# Designing a nanobody against Spirochaetales 8-oxo-dGTP diphosphatase

The target is 8-oxo-dGTP diphosphatase from Spirochaetales, and the binder is a nanobody.

Target sequence: MKDAIQNVAAGIFIKDRQVLIAQRNRTTRNPAFRGLWEFPGGKQEEGETILQCLEREIMEEFAVRCRADKILIESPYAYDFGAINLVGISGELLDENLTLTVHDAYRWVRIEDLPNYAFPPADLPLIEHIKNLR

Starting nanobody sequence: QVQLVESGGGLVQAGGSLRLSCTASGYTLSGAIVAWYRQAPGKERELVAAIFVLGRTLYADSVKGRFTISRDNTKNTVSLQMDSLKPEDTAVYYCNARSIGPGYSVTKNFWGQGTQVTVSS

Computed backbone of the complex, before any changes:
């Protein structure tokens, strides 16, 4: 039997009260998602934990290593045939020199400035959680 | 050896209630997403309800307001309270667990053998 729930890792990397966000490719097929910002990550594959997934995705997307620390929040989202579970994961980048492979841009932004950026609806609970970190 | 065991199925009249339980042996459910699926004869399996590692829940539209999923980590058990049952709820119900938590080297995806729920009109 197949599991209808797809876990997606989302990296929450905070340094000096700033968080890393990345901009989706503007050639994205769905116009509603073009140019939206996101917390970087990707879909969990068979045989890995969600923390391992984040570490793999960051290497694939930015060509740097990271250490994934712990799950902070889950943001489940239902659709007609199944569900996605966006998992916010704290971590640390182990290199400062990011090379973009799939995103159009990245930025380190102050947490209070996150509302100035457009995010997909599934990311909004993660933003609220980050804003409540002290 | 990991085993998920469903219990609590049976025959019930329409409008009645049943409580399904899923208990794990050889595996700790507290770090897992646990979901109930169901499959009626001649139909595709469908997601019914899920409880996520940090306690958020998700329900199929067809069961919202009637079914409640809950977790008891002290008993390593996830339950599905099914109220206001209808004949269309008749199916084999399966428990599924998938780990996403830290501390393990790989994600594991486990299925129970299923328990029959039959709702008579």

Structures and outcomes alike are computed: a model's prediction, not a laboratory assay, decides how each design is judged.

## 1. Arg56 to Asn

The nanobody bearing Arg56 to Asn is predicted to stick to the target far worse than the parent sequence, which at this point is the starting design and stays in place. Arg56 sits in CDR2, where its side chain hydrogen-bonds to the backbone of the target's Glu74 and rests against Pro76. With Asn56, the model no longer places the interface with confidence, so there are no new contacts to compare. Asparagine is shorter and uncharged, which may be what costs the design in this background.

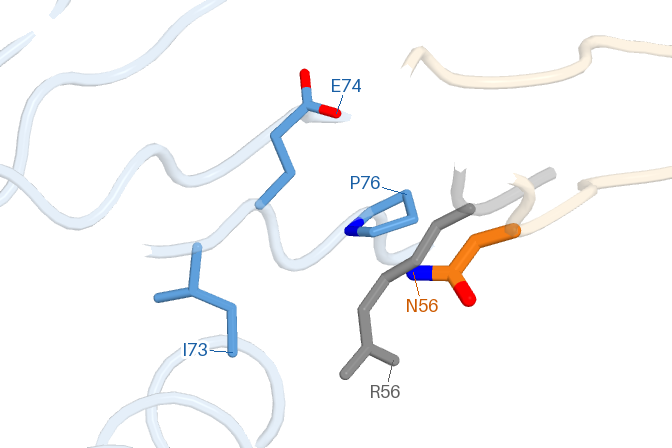
Close-up of Arg56 to Asn, with the old side chain in gray, the new one in orange and the target's Ile73, Glu74 and Pro76 in blue. In every panel, a dashed line is a polar contact in that particular model; the description keeps to bonds found in a majority of the models.

## 2. Ala50 to Thr, Leu54 to Glu and Gly101 to Lys

So here's the deal with the design carrying Ala50 to Thr, Leu54 to Glu and Gly101 to Lys: it is predicted to bind the target far worse, and the parent sequence stays. In CDR2, Ala50 lies near the target's Ile5, while Leu54 packs against Ile73 and hydrogen-bonds to Glu74 through its own backbone. Gly101, in CDR3, is close to Thr49 and Ile71. None of the three replacements gets a reliable placement. Glu54 would bring a negative charge towards the target's Glu74, a likely source of repulsion, but the three substitutions cannot be separated.

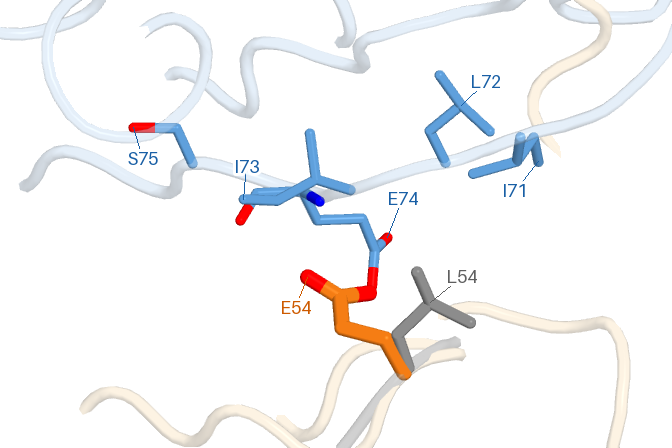
Close-up of Leu54 to Glu, laid onto the earlier design's pose, with the target's Ile71, Leu72, Ile73, Glu74 and Ser75.

## 3. Pro102 to Val and Val106 to Pro

The likely effect of Pro102 to Val with Val106 to Pro is that binding gets stronger, by prediction, and this design becomes the parent sequence. Both positions are in CDR3. Pro102 only grazes the target's Leu51, whereas Val102 settles against Ile71. Val106 packs against Gly47, and Pro106 makes a lighter contact there. Elsewhere, the nanobody's Val53 now packs against Glu74, and Ile100 pairs backbone to backbone with Ile50. Tyr37 trades its hydrogen bond with Asp3 for packing. A greasy valine beside Ile71 is a plausible benefit, though the pair is tested only together.

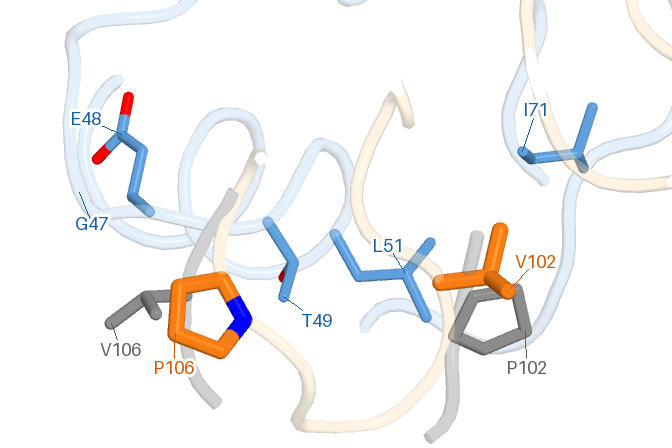
Close-up of Pro102 to Val and Val106 to Pro, with the target's Gly47, Glu48, Thr49, Leu51 and Ile71.

## 4. Asn96 to Arg

The Asn96 to Arg design is set against the parent sequence, and its predicted binding is found to be far inferior. The parent sequence is kept. Asn96, at the start of CDR3, sits close to the target's Asp3 without packing firmly on it. Arg96 has no dependable modelled position. Opposite charges should attract here, so charge alone does not account for the loss; the much larger side chain may simply not fit.

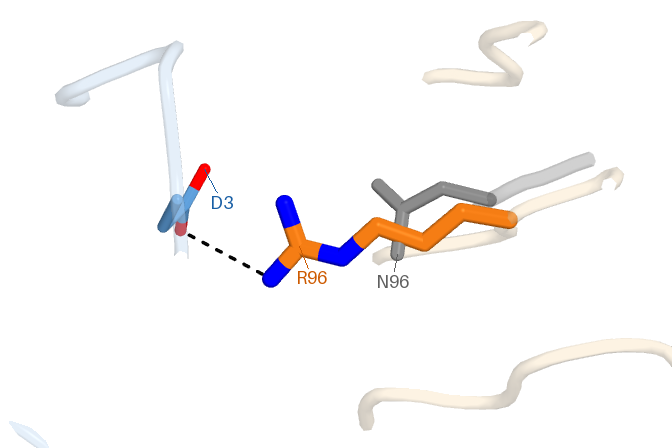
Close-up of Asn96 to Arg, with the target's Asp3.

## 5. Asn96 to Leu

Bottom line on Asn96 to Leu: poorer predicted binding, so the parent sequence does not change. Leu96 does pack against the target's Asp3, more closely than Asn96 does. Tyr37 regains a hydrogen bond to Asp3 but no longer packs on it, and Pro106 now packs against Gly47. Against these gains, the nanobody's Asn109 loses its hydrogen bond to Asp3. A greasy leucine is probably a poor partner for a charged aspartate, even when the two touch.

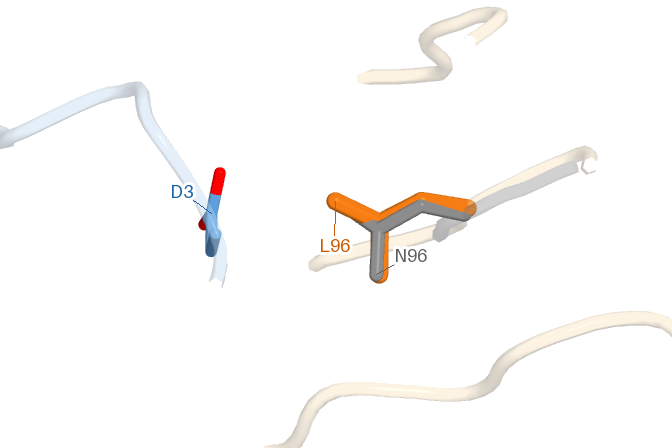
Close-up of Asn96 to Leu, with the target's Asp3.

## 6. Phe52 to Tyr and Val102 to Met

The nanobody bearing Phe52 to Tyr and Val102 to Met is predicted to stick to the target far worse than the parent sequence, which remains in use. Phe52, in CDR2, fills a space lined by the target's Ile5, Glu74, Pro76 and Asn85, and Val102 packs against Ile71. Neither new side chain can be placed reliably. Tyrosine adds a polar hydroxyl to a mostly greasy contact, which may be unwelcome, but methionine changes at the same time and could share the blame.

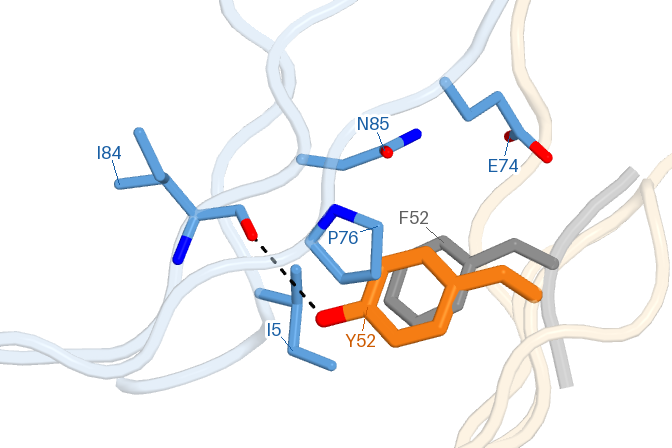
Close-up of Phe52 to Tyr, with the target's Ile5, Glu74, Pro76, Ile84 and Asn85.

## 7. Gly103 to Leu and Ser105 to Thr

So here's the deal with the design carrying Gly103 to Leu and Ser105 to Thr: it is predicted to bind the target worse, and the parent sequence carries on. Both residues are in CDR3. Gly103 lies near the target's Thr49, and Leu103 gets no closer. Ser105 has no lasting contact, and Thr105 only brushes Thr49. Pro106 gains packing on Gly47, but Arg45 comes away from Met1 and Val53 from Glu74. The added leucine probably brings greasy bulk without burying it, though the two substitutions are not tested apart.

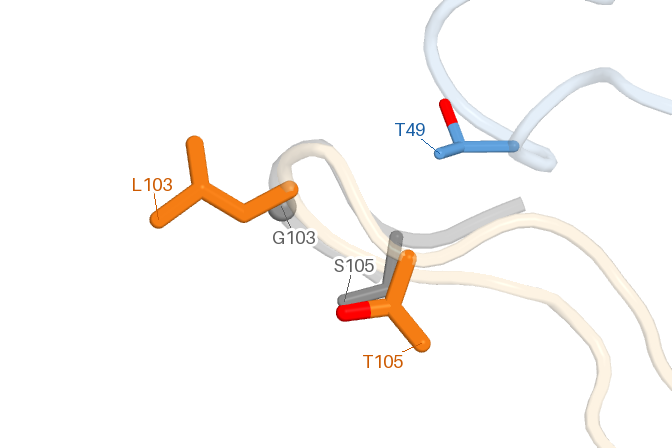
Close-up of Gly103 to Leu and Ser105 to Thr, with the target's Thr49.

## 8. Leu58 to Ala

The likely effect of Leu58 to Ala is that binding gets weaker, by prediction, and the parent sequence holds. Leu58, in CDR2, packs against the target's Pro76 and Ala78. Ala58 keeps only a light touch on Ala78. Val53 also loses its packing on Glu74, and the nanobody's Asp61 ends up near Asp80, which carries the same charge. The simplest reading is that alanine is too small to cover this greasy patch.

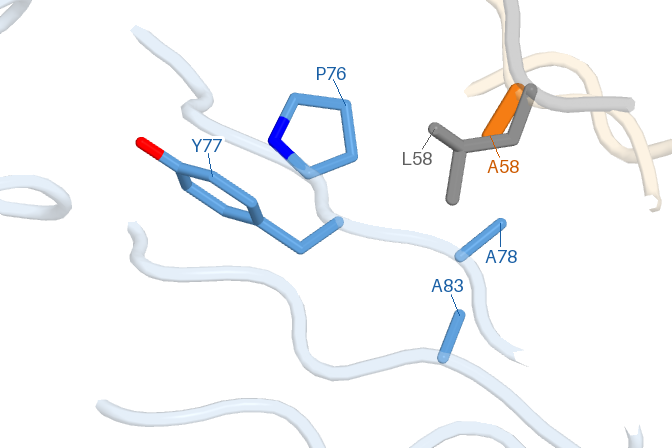
Close-up of Leu58 to Ala, with the target's Pro76, Tyr77, Ala78 and Ala83.

## 9. Gly101 to Asn

The Gly101 to Asn design is set against the parent sequence, and its predicted binding is found to be far inferior. The parent sequence stays. Gly101 sits close to the target's Thr49, Ile50 and Leu51; Asn101 is left near Thr49 alone, and Val53 no longer packs on Glu74. Glycine has no side chain, so any replacement adds bulk at a tight spot, which probably pushes the loop away.

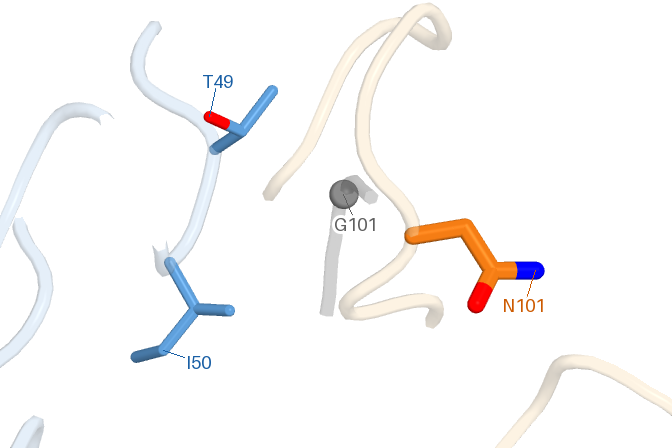
Close-up of Gly101 to Asn, with the target's Thr49 and Ile50.

## 10. Ile100 to Pro, Tyr104 to Leu and Ser105 to Tyr

Bottom line on Ile100 to Pro, Tyr104 to Leu and Ser105 to Tyr: far poorer predicted binding, with no change to the parent sequence. Ile100, in CDR3, packs against the target's Ile50 and Ile71 and pairs with Ile50 backbone to backbone. Tyr104 and Ser105 have no steady contact to lose. The model finds no trustworthy arrangement for the new residues. Proline's rigid backbone may disrupt the pairing with Ile50, but three simultaneous changes leave this open.

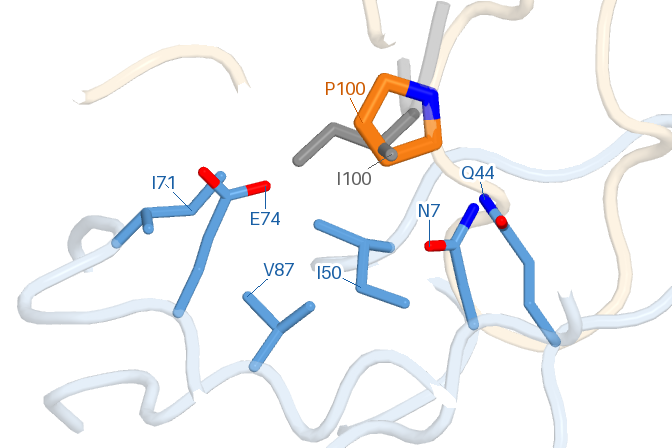
Close-up of Ile100 to Pro, laid onto the earlier design's pose, with the target's Asn7, Gln44, Ile50, Ile71, Glu74 and Val87.

## 11. Phe52 to Leu and Leu58 to Ile

The nanobody bearing Phe52 to Leu and Leu58 to Ile is predicted to stick to the target worse than the parent sequence, which is retained. Leu52 still packs against the target's Glu74, Pro76 and Asn85 but loses Ile5. Ile58 keeps Pro76 and exchanges Ala78 for Ala83. Leu54 gains Ile71 and Pro106 gains Gly47, while Val53 leaves Glu74. Leucine is smaller than phenylalanine and lacks its ring, so it probably fills the space at 52 less well, though the change at 58 may contribute.

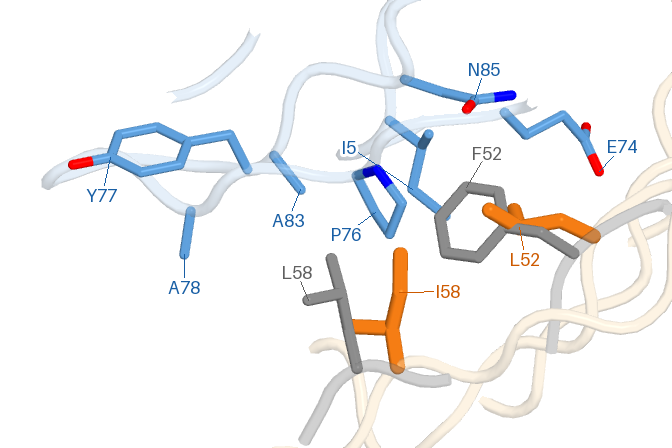
Close-up of Phe52 to Leu and Leu58 to Ile, with the target's Ile5, Glu74, Pro76, Tyr77, Ala78, Ala83 and Asn85.

## 12. Ala50 to Asn and Leu58 to Tyr

So here's the deal with the design carrying Ala50 to Asn and Leu58 to Tyr: it is predicted to bind the target far worse, and the parent sequence is unchanged. Ala50 lies beside the target's Ile5, and Leu58 covers Pro76 and Ala78. Both replacements are larger and more polar, and neither has a position the model trusts. Polar groups facing greasy residues are a likely cost, but the result cannot be assigned to either substitution.

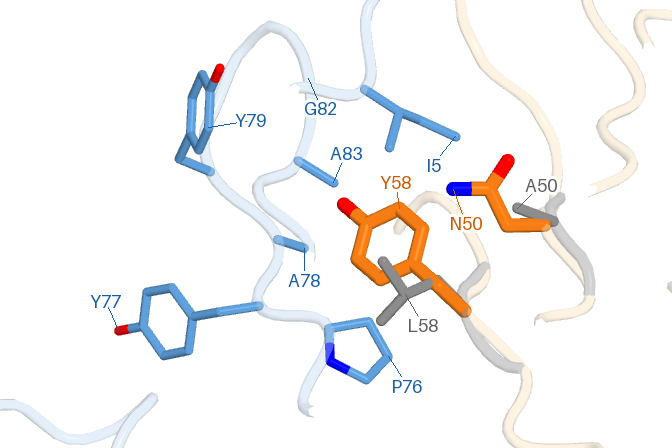
Close-up of Ala50 to Asn and Leu58 to Tyr, laid onto the earlier design's pose, with the target's Ile5, Pro76, Tyr77, Ala78, Tyr79, Gly82 and Ala83.

## 13. Arg56 to Asn, Ile100 to Leu and Thr107 to Asn

The likely effect of Arg56 to Asn, Ile100 to Leu and Thr107 to Asn together is that binding gets stronger, by prediction, and this design becomes the parent sequence. Asn56 keeps the packing on the target's Pro76 and adds a side-chain hydrogen bond to the backbone of Glu74. Leu100 keeps its pairing with Ile50, leaves Ile71, and reaches Asn7 and Val87, with a backbone hydrogen bond to Gln44.

Thr107 hydrogen-bonds to Gln44 and to the backbone of Glu48. Asn107 instead packs on Gln44, bonds through its side chain to the backbones of Glu45 and Gly47, and pairs with Glu48 backbone to backbone. Pro106 now packs on Gly47 and Glu48. Some contacts go: Tyr37 with the backbone of Ala4, Arg45 with Met1, and Asn109 with Asp3. Asparagine's polar side chain plausibly suits the exposed backbone at 107, but no single change earns the credit. Arg56 to Asn fails alone in the starting design, so its effect seems to depend on its surroundings.

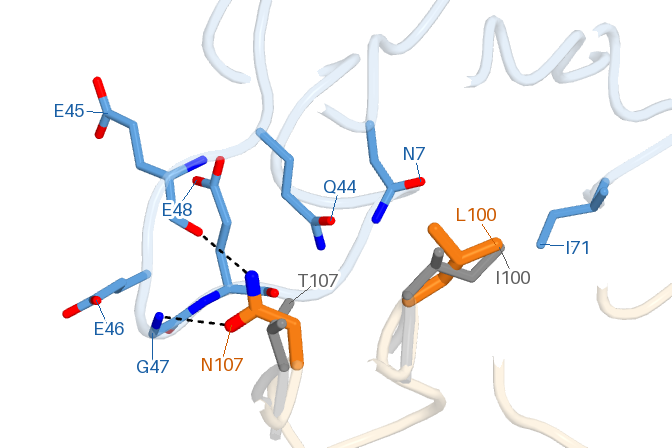
Close-up of Ile100 to Leu and Thr107 to Asn, with the target's Asn7, Gln44, Glu45, Glu46, Gly47, Glu48 and Ile71.

## 14. Ala50 to Leu, Phe52 to Val and Asn107 to Tyr

The design with Ala50 to Leu, Phe52 to Val and Asn107 to Tyr is set against the parent sequence, and its predicted binding is found to be inferior. The parent sequence stays. Leu50 gains packing on the target's Ile5 and Pro76, but Val52 gives up Ile5 and Asn85. Tyr107 spreads over Gln44, Glu45 and Glu46 and keeps the backbone pairing with Glu48, yet loses the side-chain bonds to the backbones of Glu45 and Gly47. Ile33 and Arg98 gain packing on Asn85 and Ile5, while Leu47, Leu100 and Pro106 each lose a contact. Valine is probably too small at 52, although the three changes are not separated.

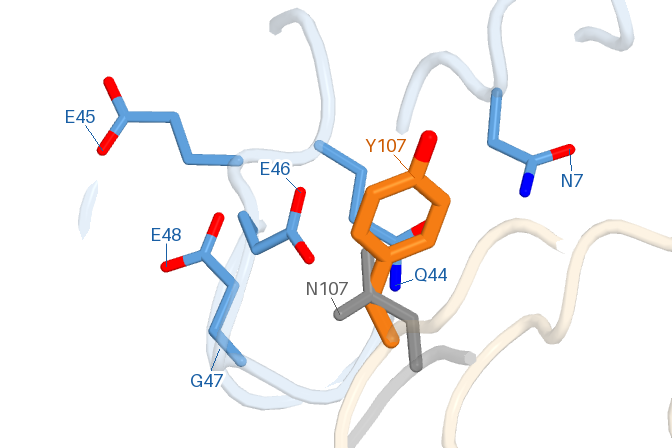
Close-up of Asn107 to Tyr, with the target's Asn7, Gln44, Glu45, Glu46, Gly47 and Glu48.

## 15. Arg98 to His and Gly103 to Thr

Bottom line on Arg98 to His and Gly103 to Thr: poorer predicted binding, and the parent sequence remains. Arg98, in CDR3, hydrogen-bonds through its side chain to the backbone of the target's Ile5. His98 merely comes near Asp3 and Asn7. Gly103 lies close to Thr49 and Gln52, and Thr103 has no lasting contact. Arg45 and Trp111 gain packing on Met1, but Asn107 loses its bonds to Gly47 and Glu48. Histidine is shorter than arginine and probably cannot make the same bond, though threonine may also matter.

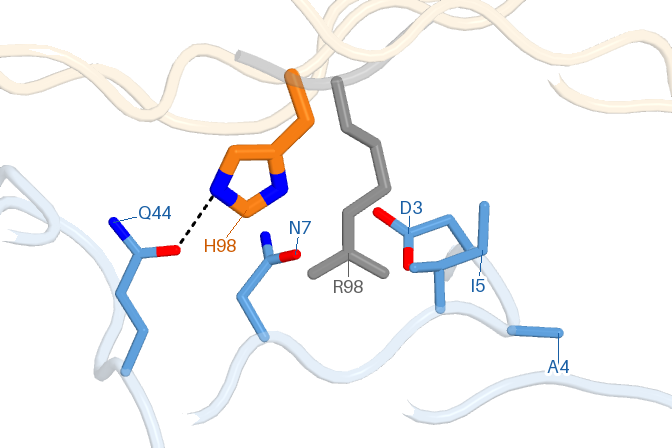
Close-up of Arg98 to His, with the target's Asp3, Ala4, Ile5, Asn7 and Gln44.

## 16. Val53 to Leu

The nanobody bearing Val53 to Leu is predicted to stick to the target better than the parent sequence, and it takes over that role. Val53, in CDR2, hydrogen-bonds to the target's Glu74 through its backbone and packs against the same residue. Leu53 does both as well, so the listed contacts do not explain the gain. Leucine is slightly larger and may cover a little more surface.

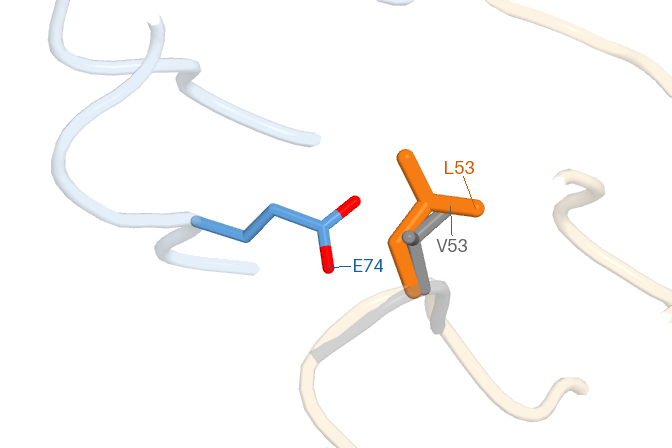
Close-up of Val53 to Leu, with the target's Glu74.

## The final design

The last parent sequence is the overall best, and is predicted to bind far better than the starting design. It carries Val53 to Leu, Arg56 to Asn, Ile100 to Leu, Pro102 to Val, Val106 to Pro and Thr107 to Asn.

Final nanobody sequence: QVQLVESGGGLVQAGGSLRLSCTASGYTLSGAIVAWYRQAPGKERELVAAIFLLGNTLYADSVKGRFTISRDNTKNTVSLQMDSLKPEDTAVYYCNARSLGVGYSPNKNFWGQGTQVTVSS

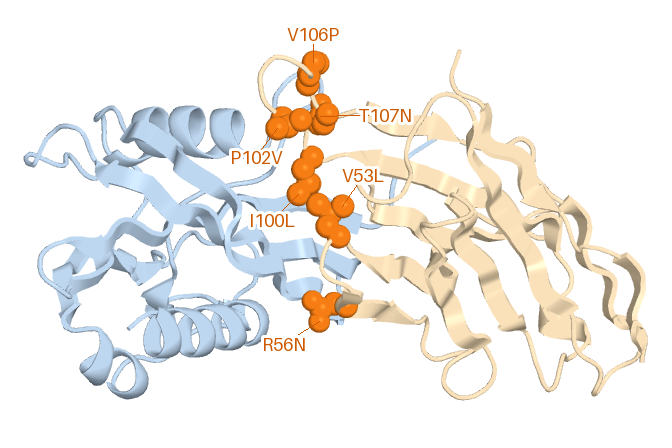
The whole final complex, with the target in pale blue, the nanobody in pale orange and the side chains that differ from the start as orange spheres.

## What this target wants from a binder

The predictions favor a greasy CDR2 against the target's strands. Phenylalanine at 52 suits the space around Ile5, Pro76 and Asn85; tyrosine, leucine and valine all accompany losses, though always alongside other changes. Leucine at 58 covers Pro76 and its neighbors, and alanine alone is too little. Leucine at 53 is favored over valine, and leucine at 54 sits well by Ile73, where a glutamate is best avoided. Position 50 is safest left as alanine, since every larger residue tried there comes in a losing combination.

In CDR3, the predictions favor leucine at 100 near Ile50 and Val87, and asparagine at 107, whose side chain can bond to the backbone of the loop at Glu45 and Gly47. Valine at 102 and proline at 106 are supported only as a pair, and asparagine at 56 only in company. Arginine at 98 looks worth keeping for its bond to the backbone of Ile5, and asparagine at 96 is preferred to arginine or leucine. Avoid adding a side chain at Gly101, and probably at Gly103.